Client: The target is a thioesterase, with this sequence: MPNLLEGYPIVTEIPVAWGEMDALNHVNNVVYFRYFETARLDYFAGIGLMEEMQATQTGPVLSETSSRYRRPVTYPDKLLVGSRISELTGDSFVMEYKIVSQQQGAVTTSGTAKVVMFNFKQQKRASLSPSLVEKMVSMQPELAEFAVTTD

The starting nanobody is: QVQLVESGGGMVQPGGSLRLSCAASGFTFSNSIMAWVRRAPGKGPEWVSTINSDGSRTYYADSVKGRFTISRDNAKNTLYLQMNSLKPEDTALYYCARLSPYISPSGKLTFDYWGQGTQVTVSS

Predicted complex (target, then binder):
């Protein structure tokens, strides 16, 4: 079996609920953003972001999100949702998602999220902490390429 | 006083092998993400490979995948690069670098310490 989620360090398994289908008998397009959210939270748990947010009142806020649909998903199914960081700056990062349907044995969906760090007490953007950056690059050593390829 | 000292470079024929070492001191090596970066004559720096602090995750530039292996020995504070099937285009000055735990003022990852480099020359 090809590894359809190669390069995705965090994989989240999500069972499709029957009630997620719309009148066209497929999972409704807006539901996929909830699948991305679940996967994003698993990634955040893997890098300790939620603990840092509680300690510092600084946490992630979405600024943009997107989805591209290749194949419809139907009940019953189990989805494998891969998540990874594809871009990293001082106060933001971009996440990429890939959904594999276990029933179809194929990629059905891809998506992105732009995430900005925000201090909720001060109501302003905040920098990624050194601890968080270290955990992101430990999870994804390929992110270190950005340390060389930028002028 | 952070120091990174590379060794193991030299001249080798195409298809040959070399093993580079980088001796680290002045910081907690086992807590640091380390990389190899190379600079060919007349070119800018090119990232080669990265290894996380416990060695459990590695990643390689496409140009060296399958030929190069990064590793570390945290008990000896040493980073390694095993280079097999060397090609003339691998000729470069090879640097050991420590990833900064801080993002630069411009919002980018940086390497905060570098060695002086060790020369690798691949020619017939």
């Amino acid at each position: 079996m090809p590894n359809l989620l190669e390069g995705y360090p965090i994989v989240t398994e999500i069972p499709v609920a029957w009630g997620e289908m719309d009148a066209l008998n497929h999972v409704n397009n807006v539901v996929y953003f909830r699948y991305f959210e679940t996967a994003r939270l698993d990634y955040f748990a893997g890098i300790g972001l939620m603990e840092e947010m509680q300690a510092t009142q600084t946490g992630p806020v979405l600024s943009e999100t997107s989805s591209r649909y290749r194949r419809p998903v139907t009940y019953p199914d189990k989805l494998l949702v891969g998540s990874r960081i594809s871009e990293l700056t001082g106060d933001s990062f971009v996440m990429e998602y890939k959904i594999v349907s276990q029933q179809q044995g194929a990629v059905t969906t891809s998506g992105t999220a732009k995430v900005v760090m925000f201090n909720f007490k001060q109501q302003k953007r905040a920098s990624l902490s050194p601890s968080l950056v270290e955990k992101m690059v430990s999870m994804q050593p390929e992110l270190a390429e950005f340390a060389v390829t930028t002028d | 006083q952070v120091q990174l000292v590379e060794s193991g470079g030299g001249m080798v024929q195409p298809g040959g092998s070399l093993r580079l070492s980088c001796a680290a001191s002045g910081f907690t090596f086992s807590n640091s993400i380390m990389a190899w970066v190379r600079r060919a004559p007349g070119k800018g720096p090119e990232w080669v490979s990265t290894i996380n602090s416990d060695g459990s995750r590695t990643y390689y530039a496409d140009s060296v995948k399958g030929r190069f292996t990064i590793s570390r020995d945290n008990a000896k504070n040493t980073l390694y690069l095993q280079m097999n099937s060397l090609k003339p285009e691998d000729t470069a000055l090879y640097y050991c670098a420590r990833l900064s735990p801080y993002i630069s003022p411009s919002g980018k990852l940086t390497f905060d310490y570098w060695g002086q480099g060790t020369q690798v020359t691949v020619s017939s």

Consultant: All structures and binding effects here are computed predictions, not laboratory measurements.

Client: Does L109F, in the binder's CDR3, sacrifice binding strength?

Consultant: Yes, predicted strength drops. Neither the start nor this bulkier, aromatic mutant can be placed reliably on the target, so contacts cannot say why. The start remains the current lead.

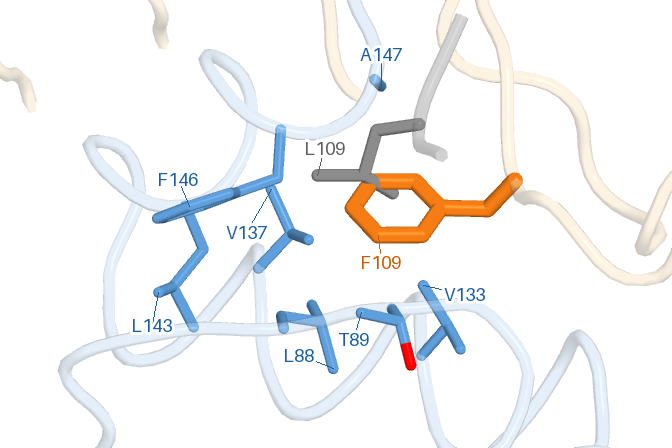
L109F, with the old side chain gray, the new one orange and target residues in blue, including L88, V133, V137 and A147. These views use one predicted model apiece and draw its polar contacts as dashes; the discussion ignores those that don't recur across predictions.

Client: Does I33V, in CDR1, reduce binding to the target?

Consultant: Yes, it reduces predicted binding. Valine is one carbon smaller, but with no dependable pose before or after, I cannot point to a lost contact.

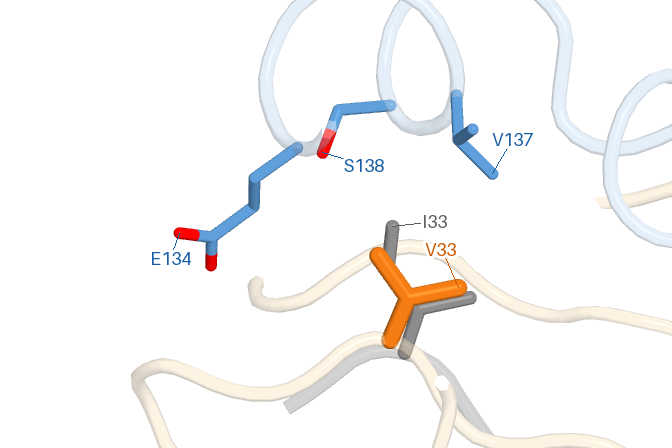
I33V beside target residues E134, V137 and S138.

Client: Does T50S, in CDR2, hurt binding?

Consultant: Yes, it is predicted to hurt. Serine keeps the hydroxyl and drops a methyl group. The placement stays uncertain, and so does the cause.

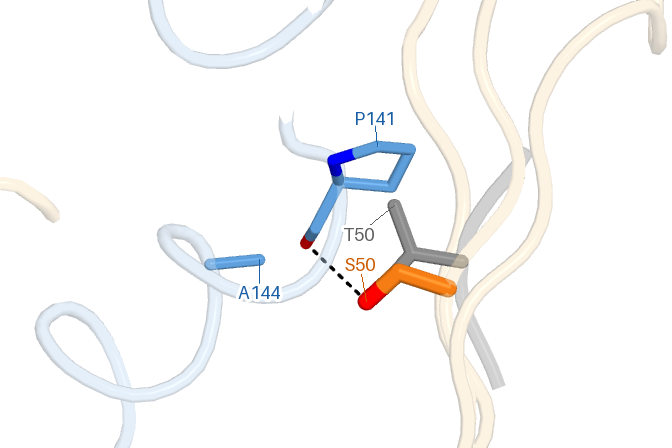
T50S with target residues P141 and A144.

Client: Does N52L+K108Q sacrifice strength?

Consultant: Yes, computed strength falls. CDR2 loses a polar amide and CDR3 a positive charge. There is still no settled pose, and the two effects cannot be separated.

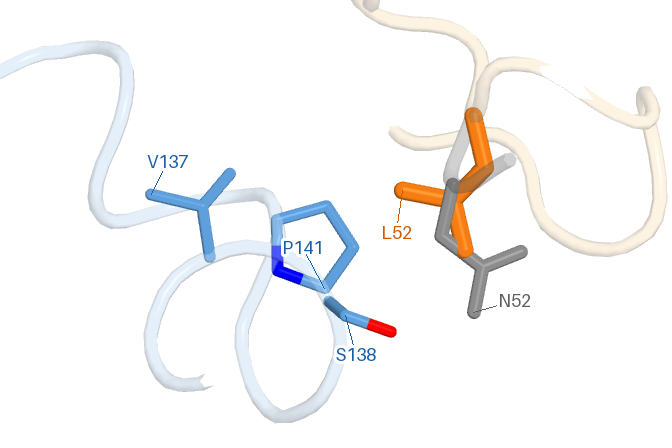
N52L near target residues V137, S138 and P141.

Client: Does P101V, in CDR3, reduce binding?

Consultant: No, it greatly increases predicted binding. The binder now takes a well-defined position, with its V101 against P130 and E134 on a target helix. Valine offers a branched nonpolar surface and removes proline's backbone constraint, either of which may help seat the loop. This mutant becomes the current lead.

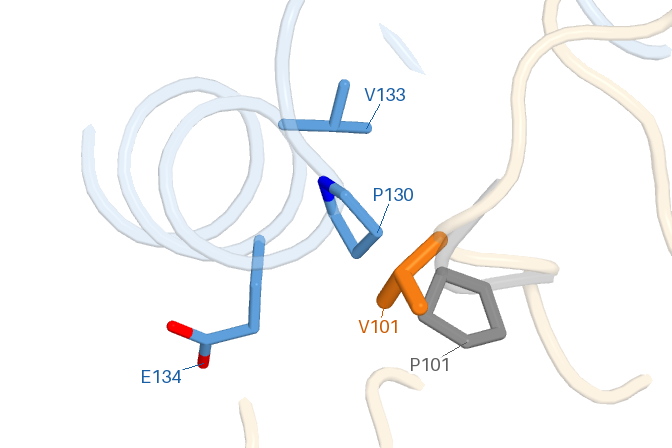
P101V with target residues P130, V133 and E134.

Client: Does D112H, also in CDR3, hurt binding?

Consultant: Yes, it hurts predicted binding badly. The binder's D112 has no consistent contact with the target, yet replacing its carboxylate with a histidine ring leaves the pose uncertain. Direct contacts do not explain this.

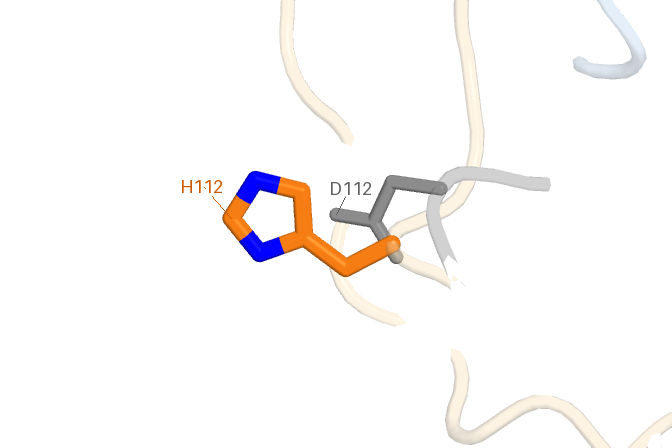
D112H, with no target residue close enough to be drawn.

Client: Does R57K, in CDR2, sacrifice strength?

Consultant: Yes, modelled strength declines. Arginine lies against target M139 and P141, whereas lysine reaches only P141, although binder L99 picks up target A144. Both are positive, so arginine's length and flat tip probably matter more than charge alone.

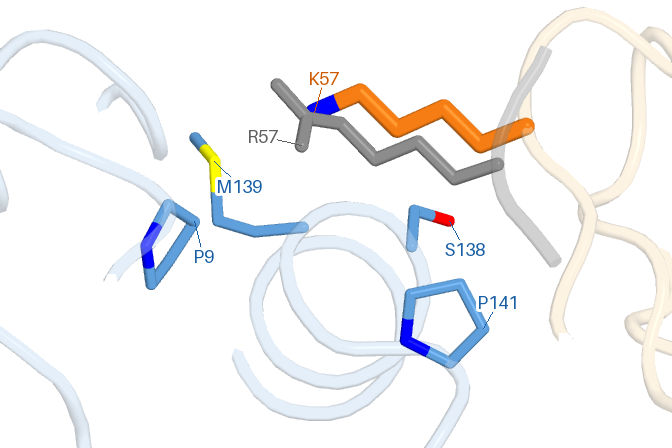
R57K among target residues P9, S138, M139 and P141.

Client: Does Y102R, in CDR3, reduce binding?

Consultant: Yes, predicted binding falls sharply. The tyrosine rests on target P130, and with arginine the binder has no reliable placement. Aromatic rings often fit well against proline, and a flexible, charged chain may be a poor substitute.

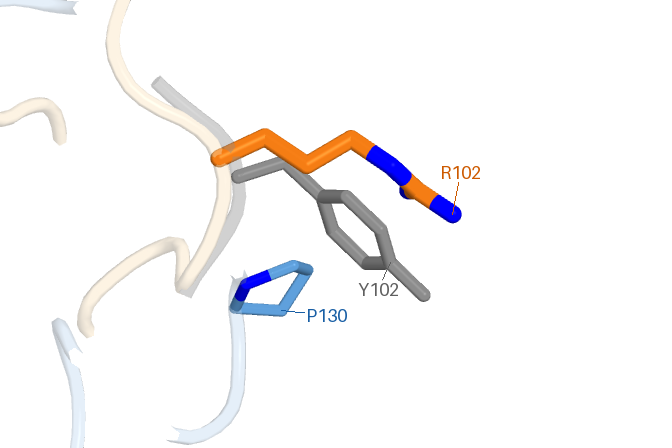
Y102R next to target residue P130.

Client: Does I33V hurt binding now that the binder carries V101?

Consultant: Yes, it is expected to hurt severely. In the current lead, I33 touches E134, V137 and S138 along the target helix, while the mutant has no clear pose. Isoleucine's extra carbon may be needed to span that helical turn.

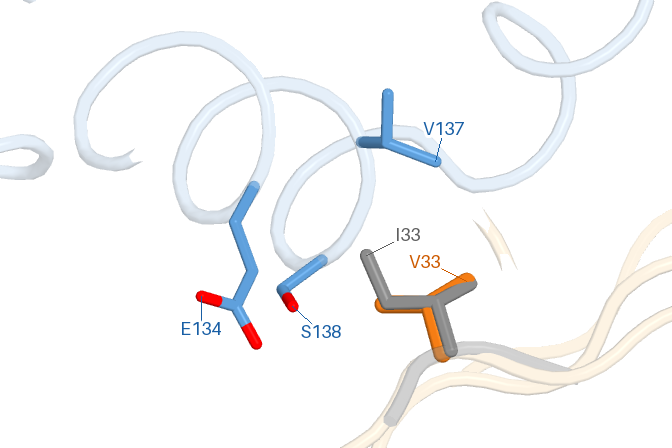
I33V with target residues E134, V137 and S138.

Client: Does I33V+P105S sacrifice strength?

Consultant: Yes, a great deal of predicted strength is lost, and the pose is again unresolved. Binder P105, in CDR3, has no stable target contact to lose. Shortening binder I33 is damaging by itself, and the added serine does not rescue it.

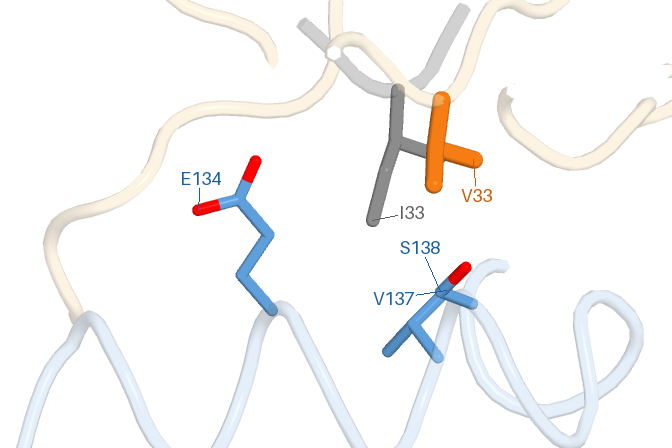
The I33V edit of this pair, beside target residues E134, V137 and S138.

Client: Does G107L+D112H, both in CDR3, reduce binding?

Consultant: No, predicted binding rises greatly. Binder G107's backbone hydrogen bond to target G90 gives way to leucine nestling against target L88, T89 and V133, a largely nonpolar patch. Binder H112 now meets target T150. The pose shifts: framework V37 and P45 move from target V148 to T149, framework W47 leaves V148, and binder Y59 gains a hydrogen bond to target E145.

Since D112H alone does badly on the same background, the leucine appears to make the difference, though whether histidine helps alongside it is unknown. Both edits join the current lead.

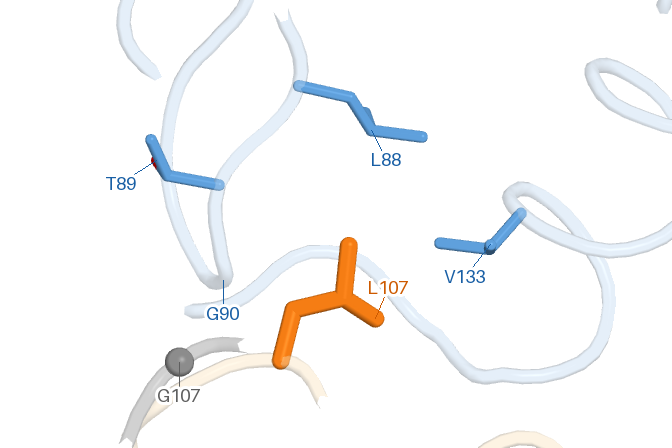
G107L with target residues L88, T89, G90 and V133.

Client: Does S53P, in CDR2, hurt binding?

Consultant: No, it is predicted to help. Serine only grazes target S138, while proline sits against it, although binder I33 gives up its own contact there. The ring may supply a better-fitting surface and steady the loop. The current lead takes on S53P.

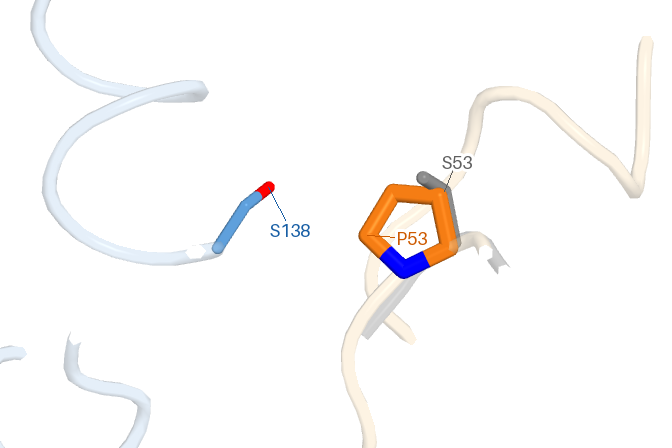
S53P beside target residue S138.

Client: Does T50V sacrifice strength?

Consultant: Yes, computed strength drops. Valine keeps threonine's contact with target P141 and adds A144, but binder P53 loses target S138 and binder L109 loses target A144. With serine also unfavorable earlier, this position may need both threonine's hydroxyl and its methyl.

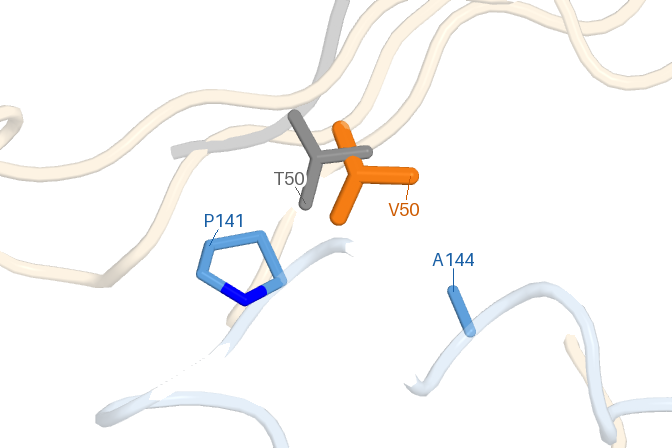
T50V with target residues P141 and A144.

Client: Does T110L, in CDR3, reduce binding?

Consultant: Yes, it reduces predicted binding steeply. Threonine only brushes target A147 and V148, so its contacts hardly explain why the mutant lacks a dependable pose. Threonine favors an extended backbone, which might help this stretch lie along the target's strand.

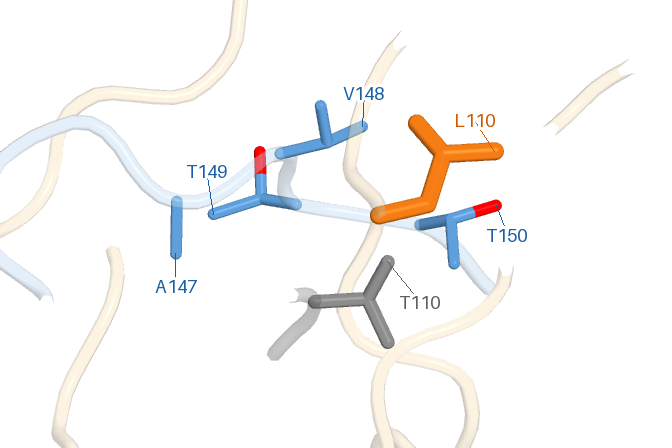
T110L laid onto the earlier design's pose, with target residues A147, V148, T149 and T150.

Client: Does N52L without the K108Q edit hurt binding?

Consultant: Yes, modelled binding suffers heavily. Asparagine touches target S138 and hydrogen-bonds to its backbone. Leucine's side chain cannot make that bond and meets target P141 instead. The binder shifts, its P53 losing target S138 and its I33 trading target E134 for S138. The hydrogen bond plausibly holds CDR2 in position.

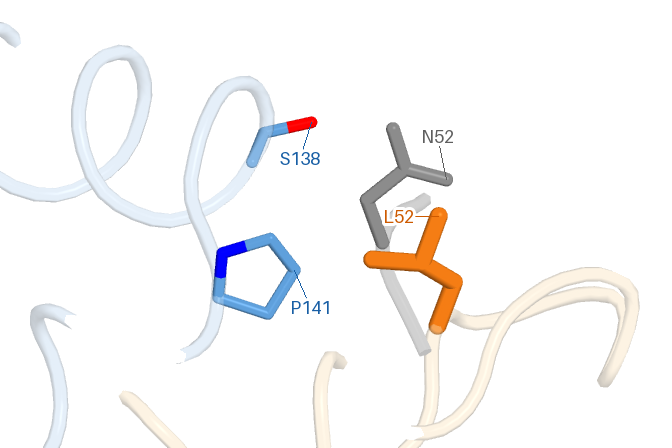
N52L with target residues S138 and P141.

Client: Does I103V+H112Y, both in CDR3, sacrifice strength?

Consultant: Yes, the predicted loss is large. Binder I103 contacts target L128 and P130, whereas valine keeps P130 but exchanges L128 for G90. Tyrosine fails to keep histidine's contact with target T150. Binder I33 regains target S138, evidently without compensating. Either edit, or both, could be responsible.

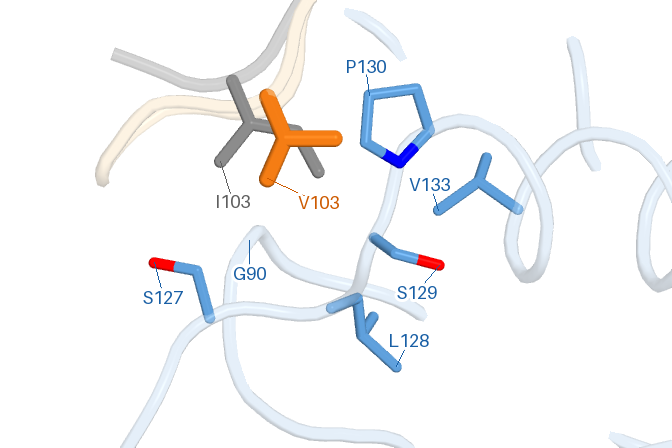
I103V near target residues G90, L128, P130 and V133.

Client: Does R57K+Y59K, both in CDR2, reduce binding?

Consultant: Yes, it is expected to reduce it greatly. Binder R57 spans target P9, M139 and P141, and lysine retains only P141. Binder K59 still touches target P141 and E142 but lacks tyrosine's contact and hydrogen bond with E145. The pose shifts, and binder N52 loses its bond to target S138. R57K alone is unfavorable on an earlier lead, so Y59K cannot simply take the blame.

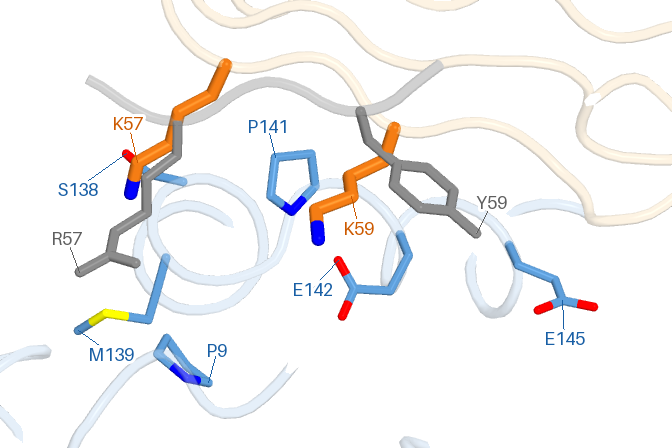
R57K+Y59K with target residues P9, M139, P141, E142 and E145.

Client: Does L99V, in CDR3, hurt binding?

Consultant: Yes, it hurts predicted binding severely. Leucine makes a nonpolar contact with target V137, and the mutant cannot be placed with confidence. Valine is also hydrophobic but may be too short to fill that space.

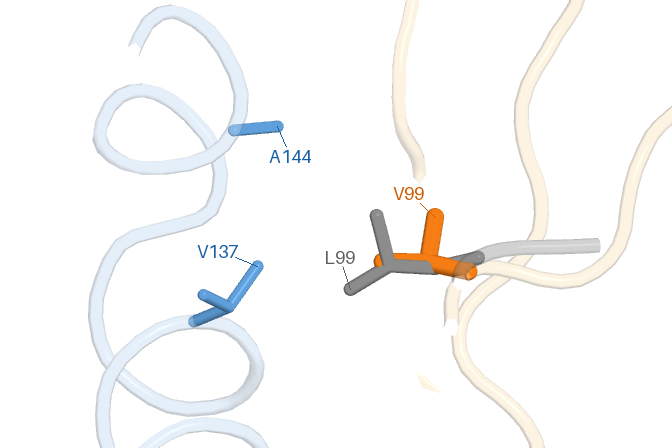
L99V with target residues V137 and A144.

Client: Which design comes out best overall?

Consultant: The one carrying S53P+P101V+G107L+D112H. It has a confidently modelled interface and is predicted to bind far better than the start.

Its sequence is: QVQLVESGGGMVQPGGSLRLSCAASGFTFSNSIMAWVRRAPGKGPEWVSTINPDGSRTYYADSVKGRFTISRDNAKNTLYLQMNSLKPEDTALYYCARLSVYISPSLKLTFHYWGQGTQVTVSS

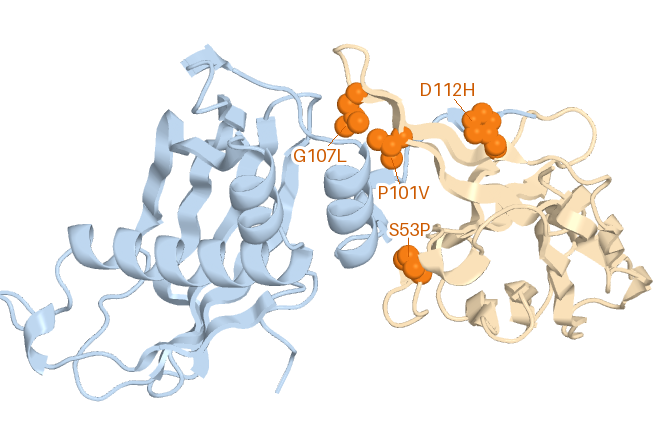
The whole final complex, with the target pale blue, the binder pale orange and the side chains that differ from the start as orange spheres.

Client: What does this target want from a binder?

Consultant: The predictions favor nonpolar side chains of the proper reach around the target helix from P130 to V137. The binder supplies I33, L99, V101 and I103, with L107 extending to target L88 and T89. They also prefer tyrosine over arginine at binder position 102.

Along target S138 to E145, they favor mixed chemistry from CDR2: N52 and Y59 for hydrogen bonds, T50 and P53 for compact contacts, and R57 for reach. At the target's tail, they favor backbone pairing, with binder L109, F111 and Y113 hydrogen-bonding to the strand from V148 to T150. Binder V37 and P45 cover target T149, and binder H112 lies on target T150.

They argue against shortening binder I33, L99 or R57, restoring proline at 101, or swapping polar T50, N52 or T110 for purely hydrophobic side chains. Even conservative edits, or edits to residues that scarcely meet the target, can carry a large predicted cost.